The starting design was a nanobody modelled against a YuzF family protein from Bacillales, sitting mainly on the target's strands. Each change in binding described here, like each structure, came from computation rather than experiment.

Target sequence: MYSQAPDSPMQVMLVEPYVYATLRSIIGKRVVIDTSRGPVNGMIRDVKPDHVVIQEYDSTFFVRISEIIWVMPES

Starting nanobody: QVQLVESGGGLVQAGGSLRLSCAASGSTSSINVMGWYRQAPGKQRDFLAVISRNGDTVYADSVKGRFTISRDNAKNTAYLQMNSLKVEDTAVYYCAAYDRDNLRATYWGQGTQVTVSS

Predicted complex (target, then binder):
Amino acid sequence: MYSQAPDSPMQVMLVEPYVYATLRSIIGKRVVIDTSRGPVNGMIRDVKPDHVVIQEYDSTFFVRISEIIWVMPES
Amino acid sequence: QVQLVESGGGLVQAGGSLRLSCAASGSTSSINVMGWYRQAPGKQRDFLAVISRNGDTVYADSVKGRFTISRDNAKNTAYLQMNSLKVEDTAVYYCAAYDRDNLRATYWGQGTQVTVSS
């Protein structure tokens, strides 16, 4: 499987070899992310190999990539 | 205050098709993503598909090519077309909706049973 364009949604398990690079390609975009512990909405501020940094107003959320079910960028 | 009601479940022979519907009512203007999950007895709830208001979709690998999600924004309704059904697709199917204004909440329907017999 190859990476989709930056505004394409993805299921994290479907893009395992490219998860880090794909998430980095949408830094600055607003996303909806479903996780094992519920949804997170916000802007992607940074992506590390094991987690994503999501900003929502003054709050910062750290989401482990292993807990992500899917990511939907908002165009 | 969003309510989700699934319909279209039932008994079907293997190889057959079913179309599920999920109607959202209440304060629906902030619902930006709708989706489908399923849960078989004794198993964890599995992700199947999601669709954005713009029509963008994500599918689980296990159903890609057999299931198609769509939505009618005017009716606040999502659909799941299930083709080439297999006995292992037997489960309760749940609709989910994701509210941009309620950042941490997922709304769930009560589920509709799909039973695939051989």

Residues are numbered sequentially along each chain, not by an antibody scheme. The nanobody surrounded the target's Trp70 with Val33 from CDR1, Val50 from CDR2, Tyr98 from CDR3 and the framework residues Tyr37 and Phe47. Its Tyr37 hydrogen-bonded to the target's Asp34 and Trp70, while its Val33 and Ser52 lay against the target's Met72. Further along CDR3, Leu103 met the target's Asn41 and Glu56, and Arg104 the target's Phe61. Every mutation was made in the nanobody, on the running best.

## Step 1: position 100

Proline in place of Arg100 was predicted to destabilize binding. This CDR3 arginine had only grazed the target's Asn41 and Glu74, yet the variant could not be docked with confidence. Proline restricts the backbone, so the cost may have come from reshaping the loop.

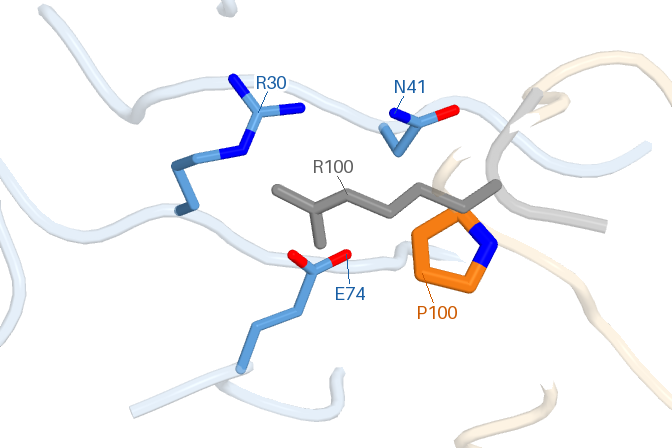
Proline in place of Arg100 near the target's Arg30, Asn41 and Glu74, with the old side chain gray, the new one orange and target residues blue. Throughout, dashed lines are the polar contacts of just the one model drawn; the description keeps to bonds found in a majority of the models.

## Step 2: positions 98, 100 and 105

Glutamine in place of Tyr98, with prolines in place of Arg100 and Ala105, seemed to hurt predicted binding badly. Tyr98 had rested on the target's Asp34, Pro39 and Trp70, while the other two were peripheral. No reliable pose emerged, and the lost ring could not be separated from the stiffened CDR3 as a cause.

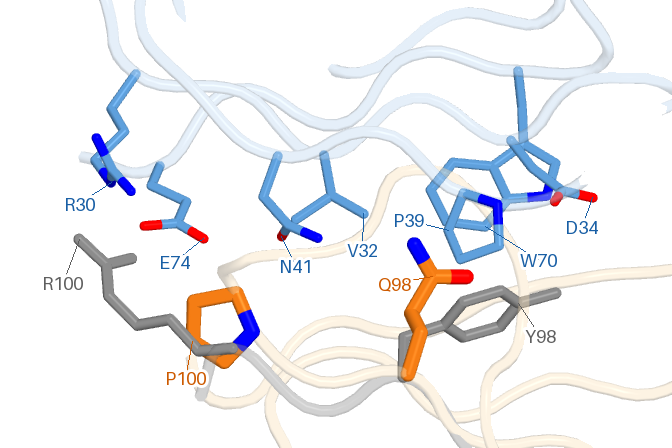
Glutamine at 98 and proline at 100, overlaid on the earlier pose near the target's Asp34, Pro39, Trp70 and Glu74.

## Step 3: positions 33, 98 and 100

Alanine in place of Val33, tryptophan in place of Tyr98 and glutamate in place of Arg100 amounted to a large predicted setback, with no dependable pose. Val33 had covered the target's Val32, Trp70 and Met72. Shrinking it, enlarging its fellow Trp70 contact at 98 and reversing a charge could each have contributed.

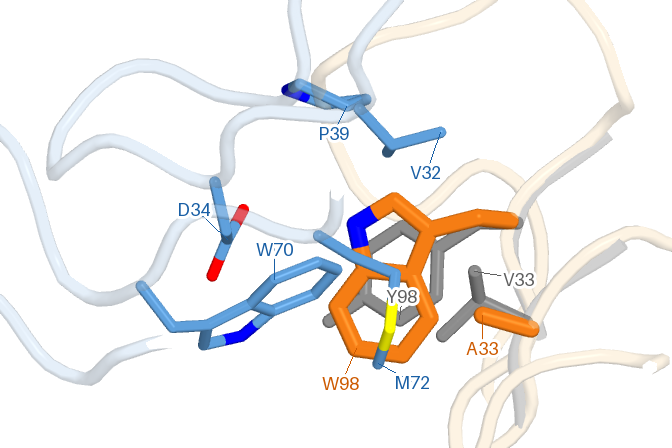
Tryptophan at 98 and alanine at 33, overlaid on the earlier pose near the target's Val32, Pro39, Trp70 and Met72.

## Step 4: position 98

With glutamine in place of Tyr98 alone, modelled binding was severely impaired and the pose became uncertain. Aromatic rings pack well against proline and tryptophan, and a flexible, polar glutamine probably could not offer the target's Pro39 and Trp70 the same flat surface.

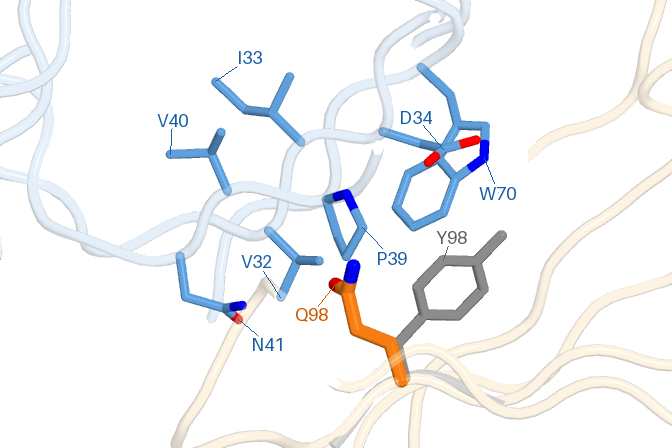
Glutamine in place of Tyr98, overlaid on the earlier pose near the target's Asp34, Pro39 and Trp70.

## Step 5: positions 32, 33 and 51

Introducing isoleucines in place of Asn32 and Val33, with arginine in place of Ile51, brought a large improvement in predicted binding. In CDR1, position 32 traded a hydrogen bond to the target's Glu74 for packing against it. Ile33 kept valine's partners, the target's Val32, Trp70 and Met72, and its extra carbon may have filled that hydrophobic patch better.

In CDR2, position 51 only brushed the target's Met72 before and after, while Asn54 gained a hydrogen bond to the backbone of the target's Ser75. No single mutation could be credited, and all three were carried into the new running best.

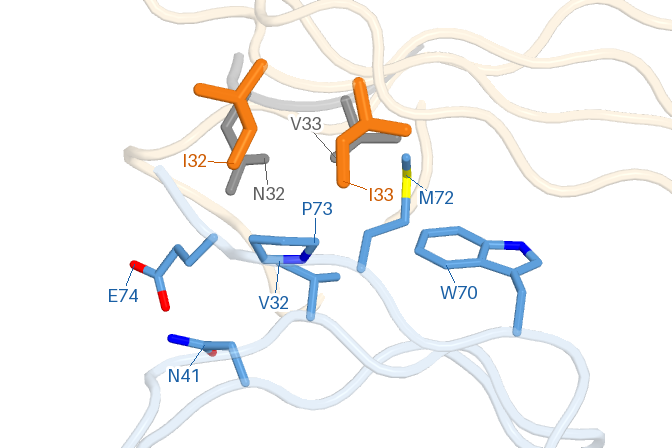
Isoleucines in place of Val33 and Asn32, near the target's Val32, Trp70, Met72 and Glu74.

## Step 6: position 104

Lysine in place of Arg104 was computed to be destabilizing for binding. In the running best, this arginine now only skimmed the target's Pro39, and lysine made no lasting contact. Since both are positive, arginine's longer reach or flat tip may have mattered, though so faint a contact explained little.

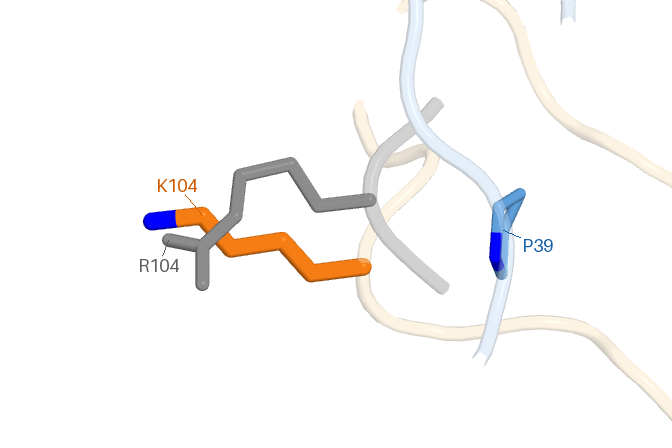
Lysine in place of Arg104, near the target's Pro39.

## Step 7: position 105

Tyrosine in place of Ala105 seemed, in the prediction, to help binding. Both residues made only glancing contact with the target's Pro39, but the neighbouring Arg104 settled back against the target's Phe61. The benefit may therefore have been indirect, through the arrangement of CDR3. Tyr105 joined the running best.

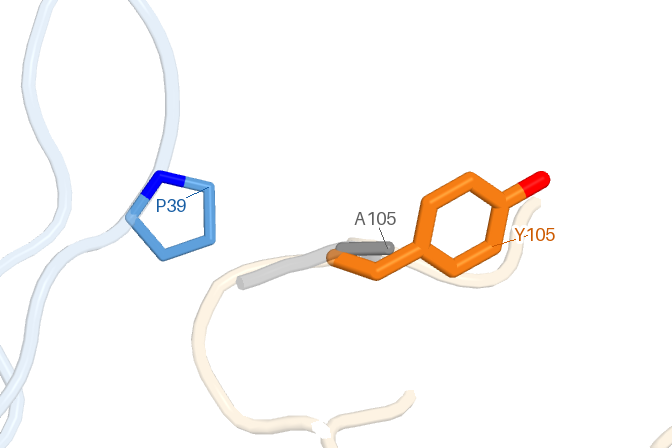
Tyrosine in place of Ala105, near the target's Pro39.

## Step 8: positions 51, 58 and 104

Phenylalanines in place of Arg51 and Arg104, with leucine in place of Val58, were a major predicted setback. Leu58 stayed on the target's Trp70, and Phe104 kept the target's Phe61 while adding Val40. However, position 51 lost its faint touch on the target's Met72, Asn54 its hydrogen bond to the target's Ser75, and Leu103 a contact with the target's Glu74. Added packing in one place apparently did not offset losses elsewhere.

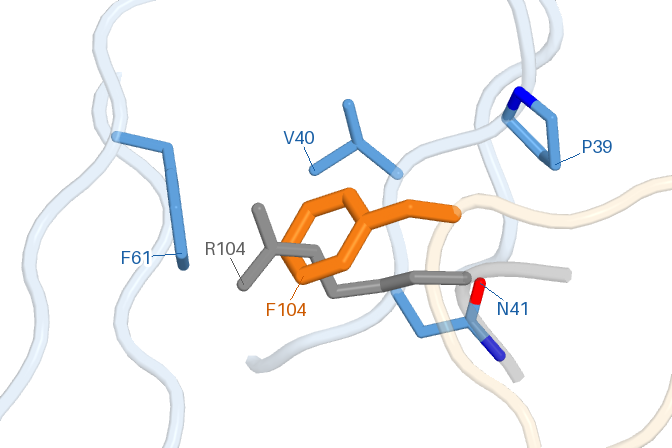
Phenylalanine in place of Arg104, near the target's Val40 and Phe61.

## Step 9: position 104

Glycine in place of Arg104 impaired modelled binding. Arginine had lain against the target's Phe61, whereas glycine merely approached the target's Pro39 and Asn41. Removing the side chain probably cost that packing and may also have loosened the loop.

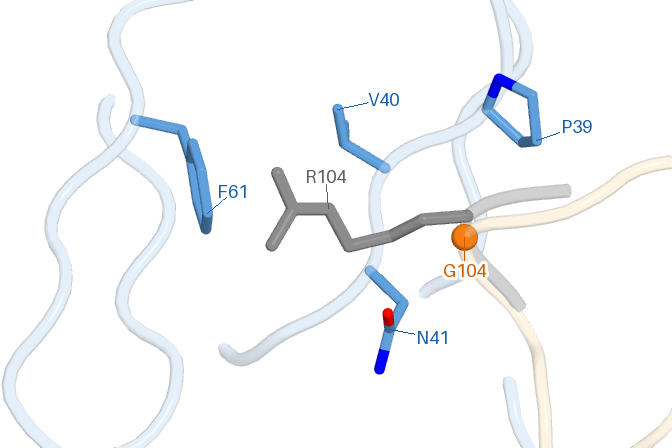
Glycine in place of Arg104, near the target's Pro39, Asn41 and Phe61.

## Step 10: positions 51, 52 and 104

Tryptophan in place of Arg51, threonine in place of Ser52 and alanine in place of Arg104 produced a steep decline in predicted binding. The variant had no trustworthy pose. It added bulk beside the target's Met72, where Ser52 had packed, and removed the long side chain that reached the target's Phe61. Either could have been responsible.

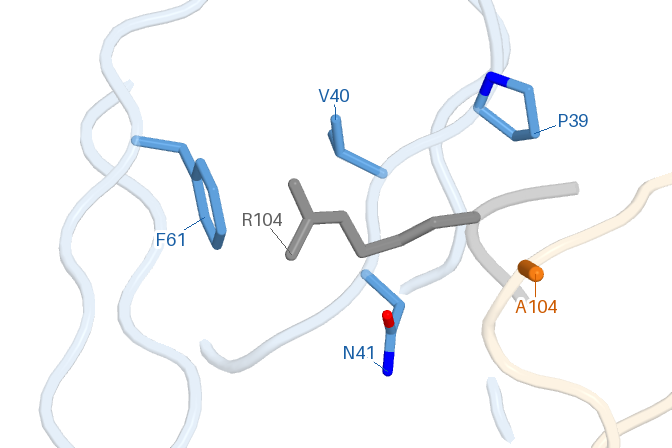
Alanine in place of Arg104, overlaid on the earlier pose near the target's Pro39 and Phe61.

## Step 11: position 106

Aspartate in place of Thr106, in CDR3, was predicted to be strongly destabilizing. It packed on the target's Pro39, which threonine had hardly reached, but the nanobody's Leu103 came away from the target's Val32 and Glu74. A carboxylate is a poor partner for a nonpolar proline ring, and accommodating it may have shifted the loop.

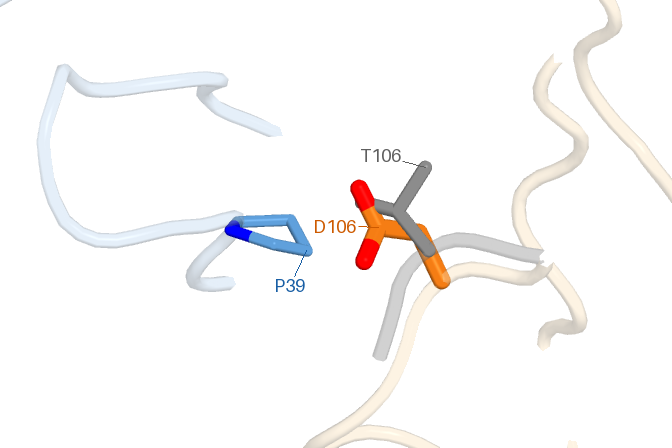
Aspartate in place of Thr106, near the target's Pro39.

## Step 12: positions 33, 52 and 98

Leucine in place of Ile33, valine in place of Ser52 and arginine in place of Tyr98 appeared to do great harm to predicted binding. The old residues had together covered the target's Val32, Pro39, Trp70 and Met72, and the variant found no convincing pose. New shapes and a new charge probably suited this largely nonpolar surface poorly, although none was isolated.

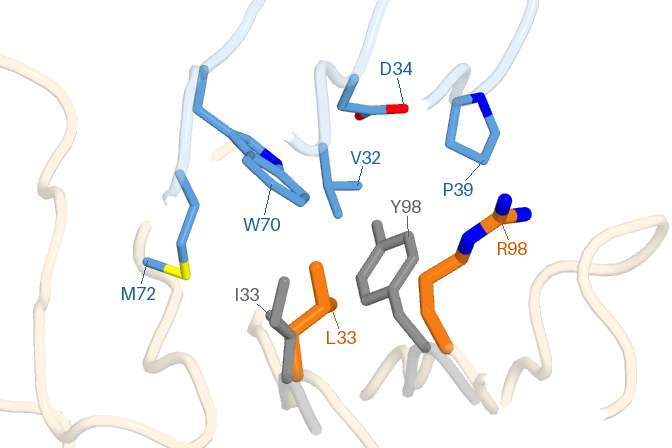
Arginine at 98 and leucine at 33, overlaid on the earlier pose near the target's Val32, Pro39, Trp70 and Met72.

## Step 13: position 52

Tyrosine in place of Ser52 was a severe computed setback, leaving the pose unresolved. Even small serine had reached the target's Met72, which suggested a tight space with no room for a ring.

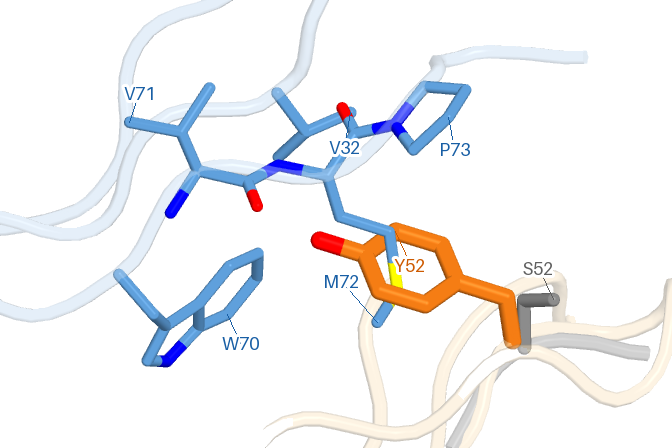
Tyrosine in place of Ser52, overlaid on the earlier pose near the target's Trp70, Met72 and Pro73.

## Step 14: positions 103, 104 and 105

With phenylalanine in place of Leu103, serine in place of Arg104 and valine in place of Tyr105, modelled binding was greatly impaired. Leucine had packed against the target's Val32, Asn41 and Glu74, but phenylalanine lay on the target's Glu56 and Tyr57 instead. Ser104 fell short of the target's Phe61, and position 105 remained marginal. This stretch of CDR3 seemed to have given up its former anchors.

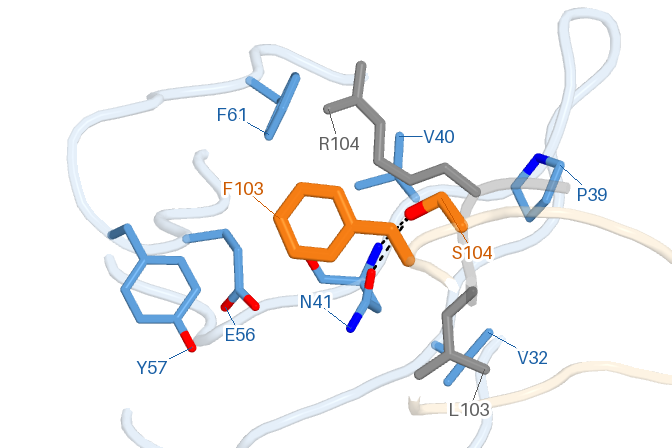
Phenylalanine at 103 and serine at 104, near the target's Val32, Asn41, Glu56, Tyr57 and Phe61.

## Step 15: position 105

Introducing asparagine in place of Tyr105 gave essentially no shift in predicted binding. Each only brushed the target's Pro39, so the earlier gain at this position probably did not require an aromatic ring. The running best kept tyrosine.

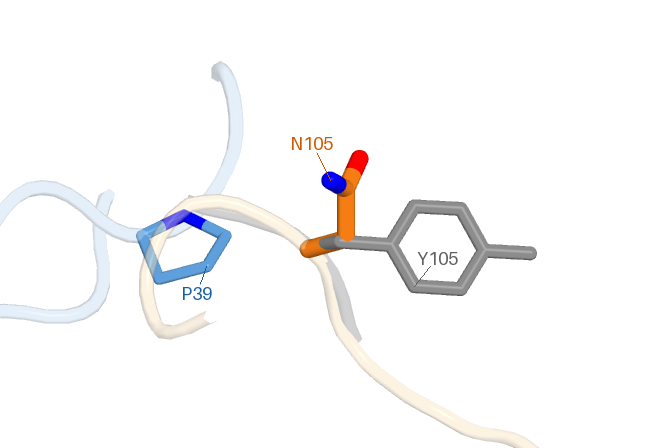
Asparagine in place of Tyr105, near the target's Pro39.

## Step 16: position 98

Aspartate in place of Tyr98 was computed to destabilize binding sharply, and no credible pose remained. A short, charged side chain was unlikely to cover the target's Pro39 and Trp70 as the ring had, and it may also have been repelled by the target's nearby Asp34.

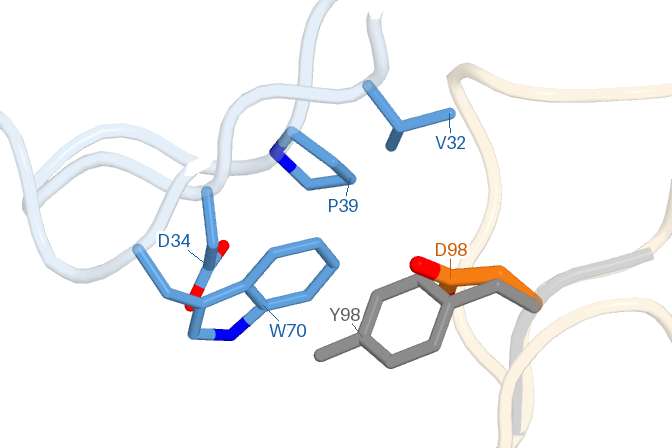
Aspartate in place of Tyr98, overlaid on the earlier pose near the target's Asp34, Pro39 and Trp70.

## Step 17: positions 52, 98 and 103

Tryptophans in place of Ser52 and Tyr98, with tyrosine in place of Leu103, seemed to hurt predicted binding considerably. All three enlarged residues that already met the target, at its Met72, Trp70 and Val32 respectively. The variant could not be placed reliably, plausibly because of crowding.

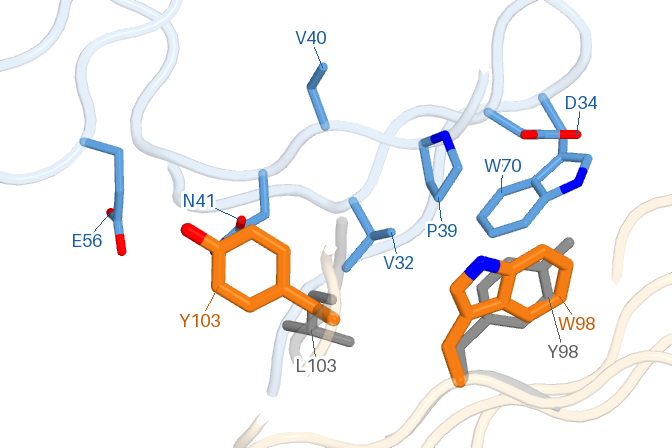
Tyrosine at 103 and tryptophan at 98, overlaid on the earlier pose near the target's Val32, Pro39, Asn41 and Trp70.

## Step 18: positions 50, 52 and 98

Isoleucine in place of Val50, tryptophan in place of Ser52 and valine in place of Tyr98 made for a large predicted setback, without a settled pose. Val50 had lain against the target's Trp70 and Met72. Its own role stayed unclear, because the variant also put a ring at 52 and removed one at 98, both kinds of change that had fared badly alone.

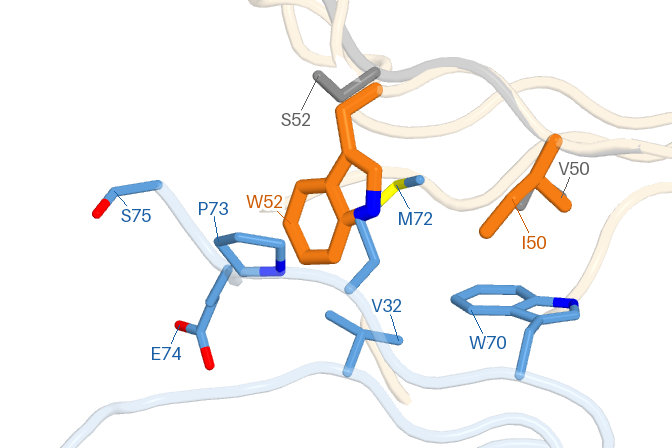
Tryptophan at 52 and isoleucine at 50, overlaid on the earlier pose near the target's Trp70, Met72 and Pro73.

## The resulting design and its target

The best design overall came from step 7 and carried Ile32, Ile33, Arg51 and Tyr105. It was predicted to bind far better than the start, with a confidently modelled interface.

Final nanobody: QVQLVESGGGLVQAGGSLRLSCAASGSTSSIIIMGWYRQAPGKQRDFLAVRSRNGDTVYADSVKGRFTISRDNAKNTAYLQMNSLKVEDTAVYYCAAYDRDNLRYTYWGQGTQVTVSS

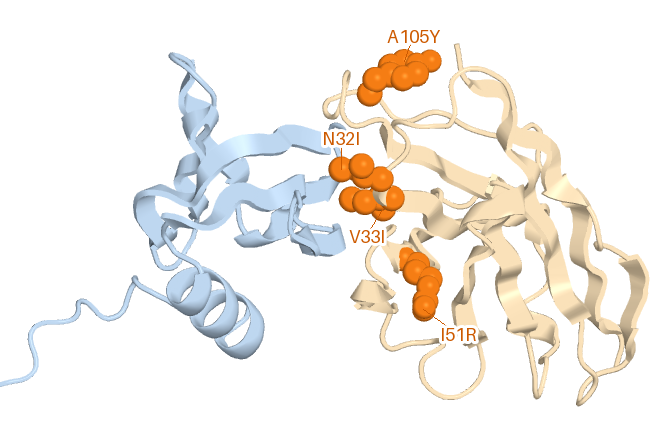
The whole final complex, with the target pale blue, the nanobody pale orange and side chains that differ from the start as orange spheres.

The predictions favored a close, mostly hydrophobic fit around the target's Trp70, Met72 and Val32, supplied by the nanobody's Ile33, Phe47, Val50 and Val58. They favored tyrosine at 98 against the target's Pro39 and Trp70, and a small residue at 52 beside its Met72. The nanobody's Tyr37 and Asn54 provided hydrogen bonds, though neither was mutated. In CDR3, the preferred arrangement had Leu103 on the target's Val32, Asn41 and Glu74, and arginine at 104 reaching its Phe61, while position 105 accepted tyrosine or asparagine.

The predictions argued against glutamine or aspartate at 98, a bulky ring at 52, proline at 100, lysine or glycine at 104, and aspartate at 106.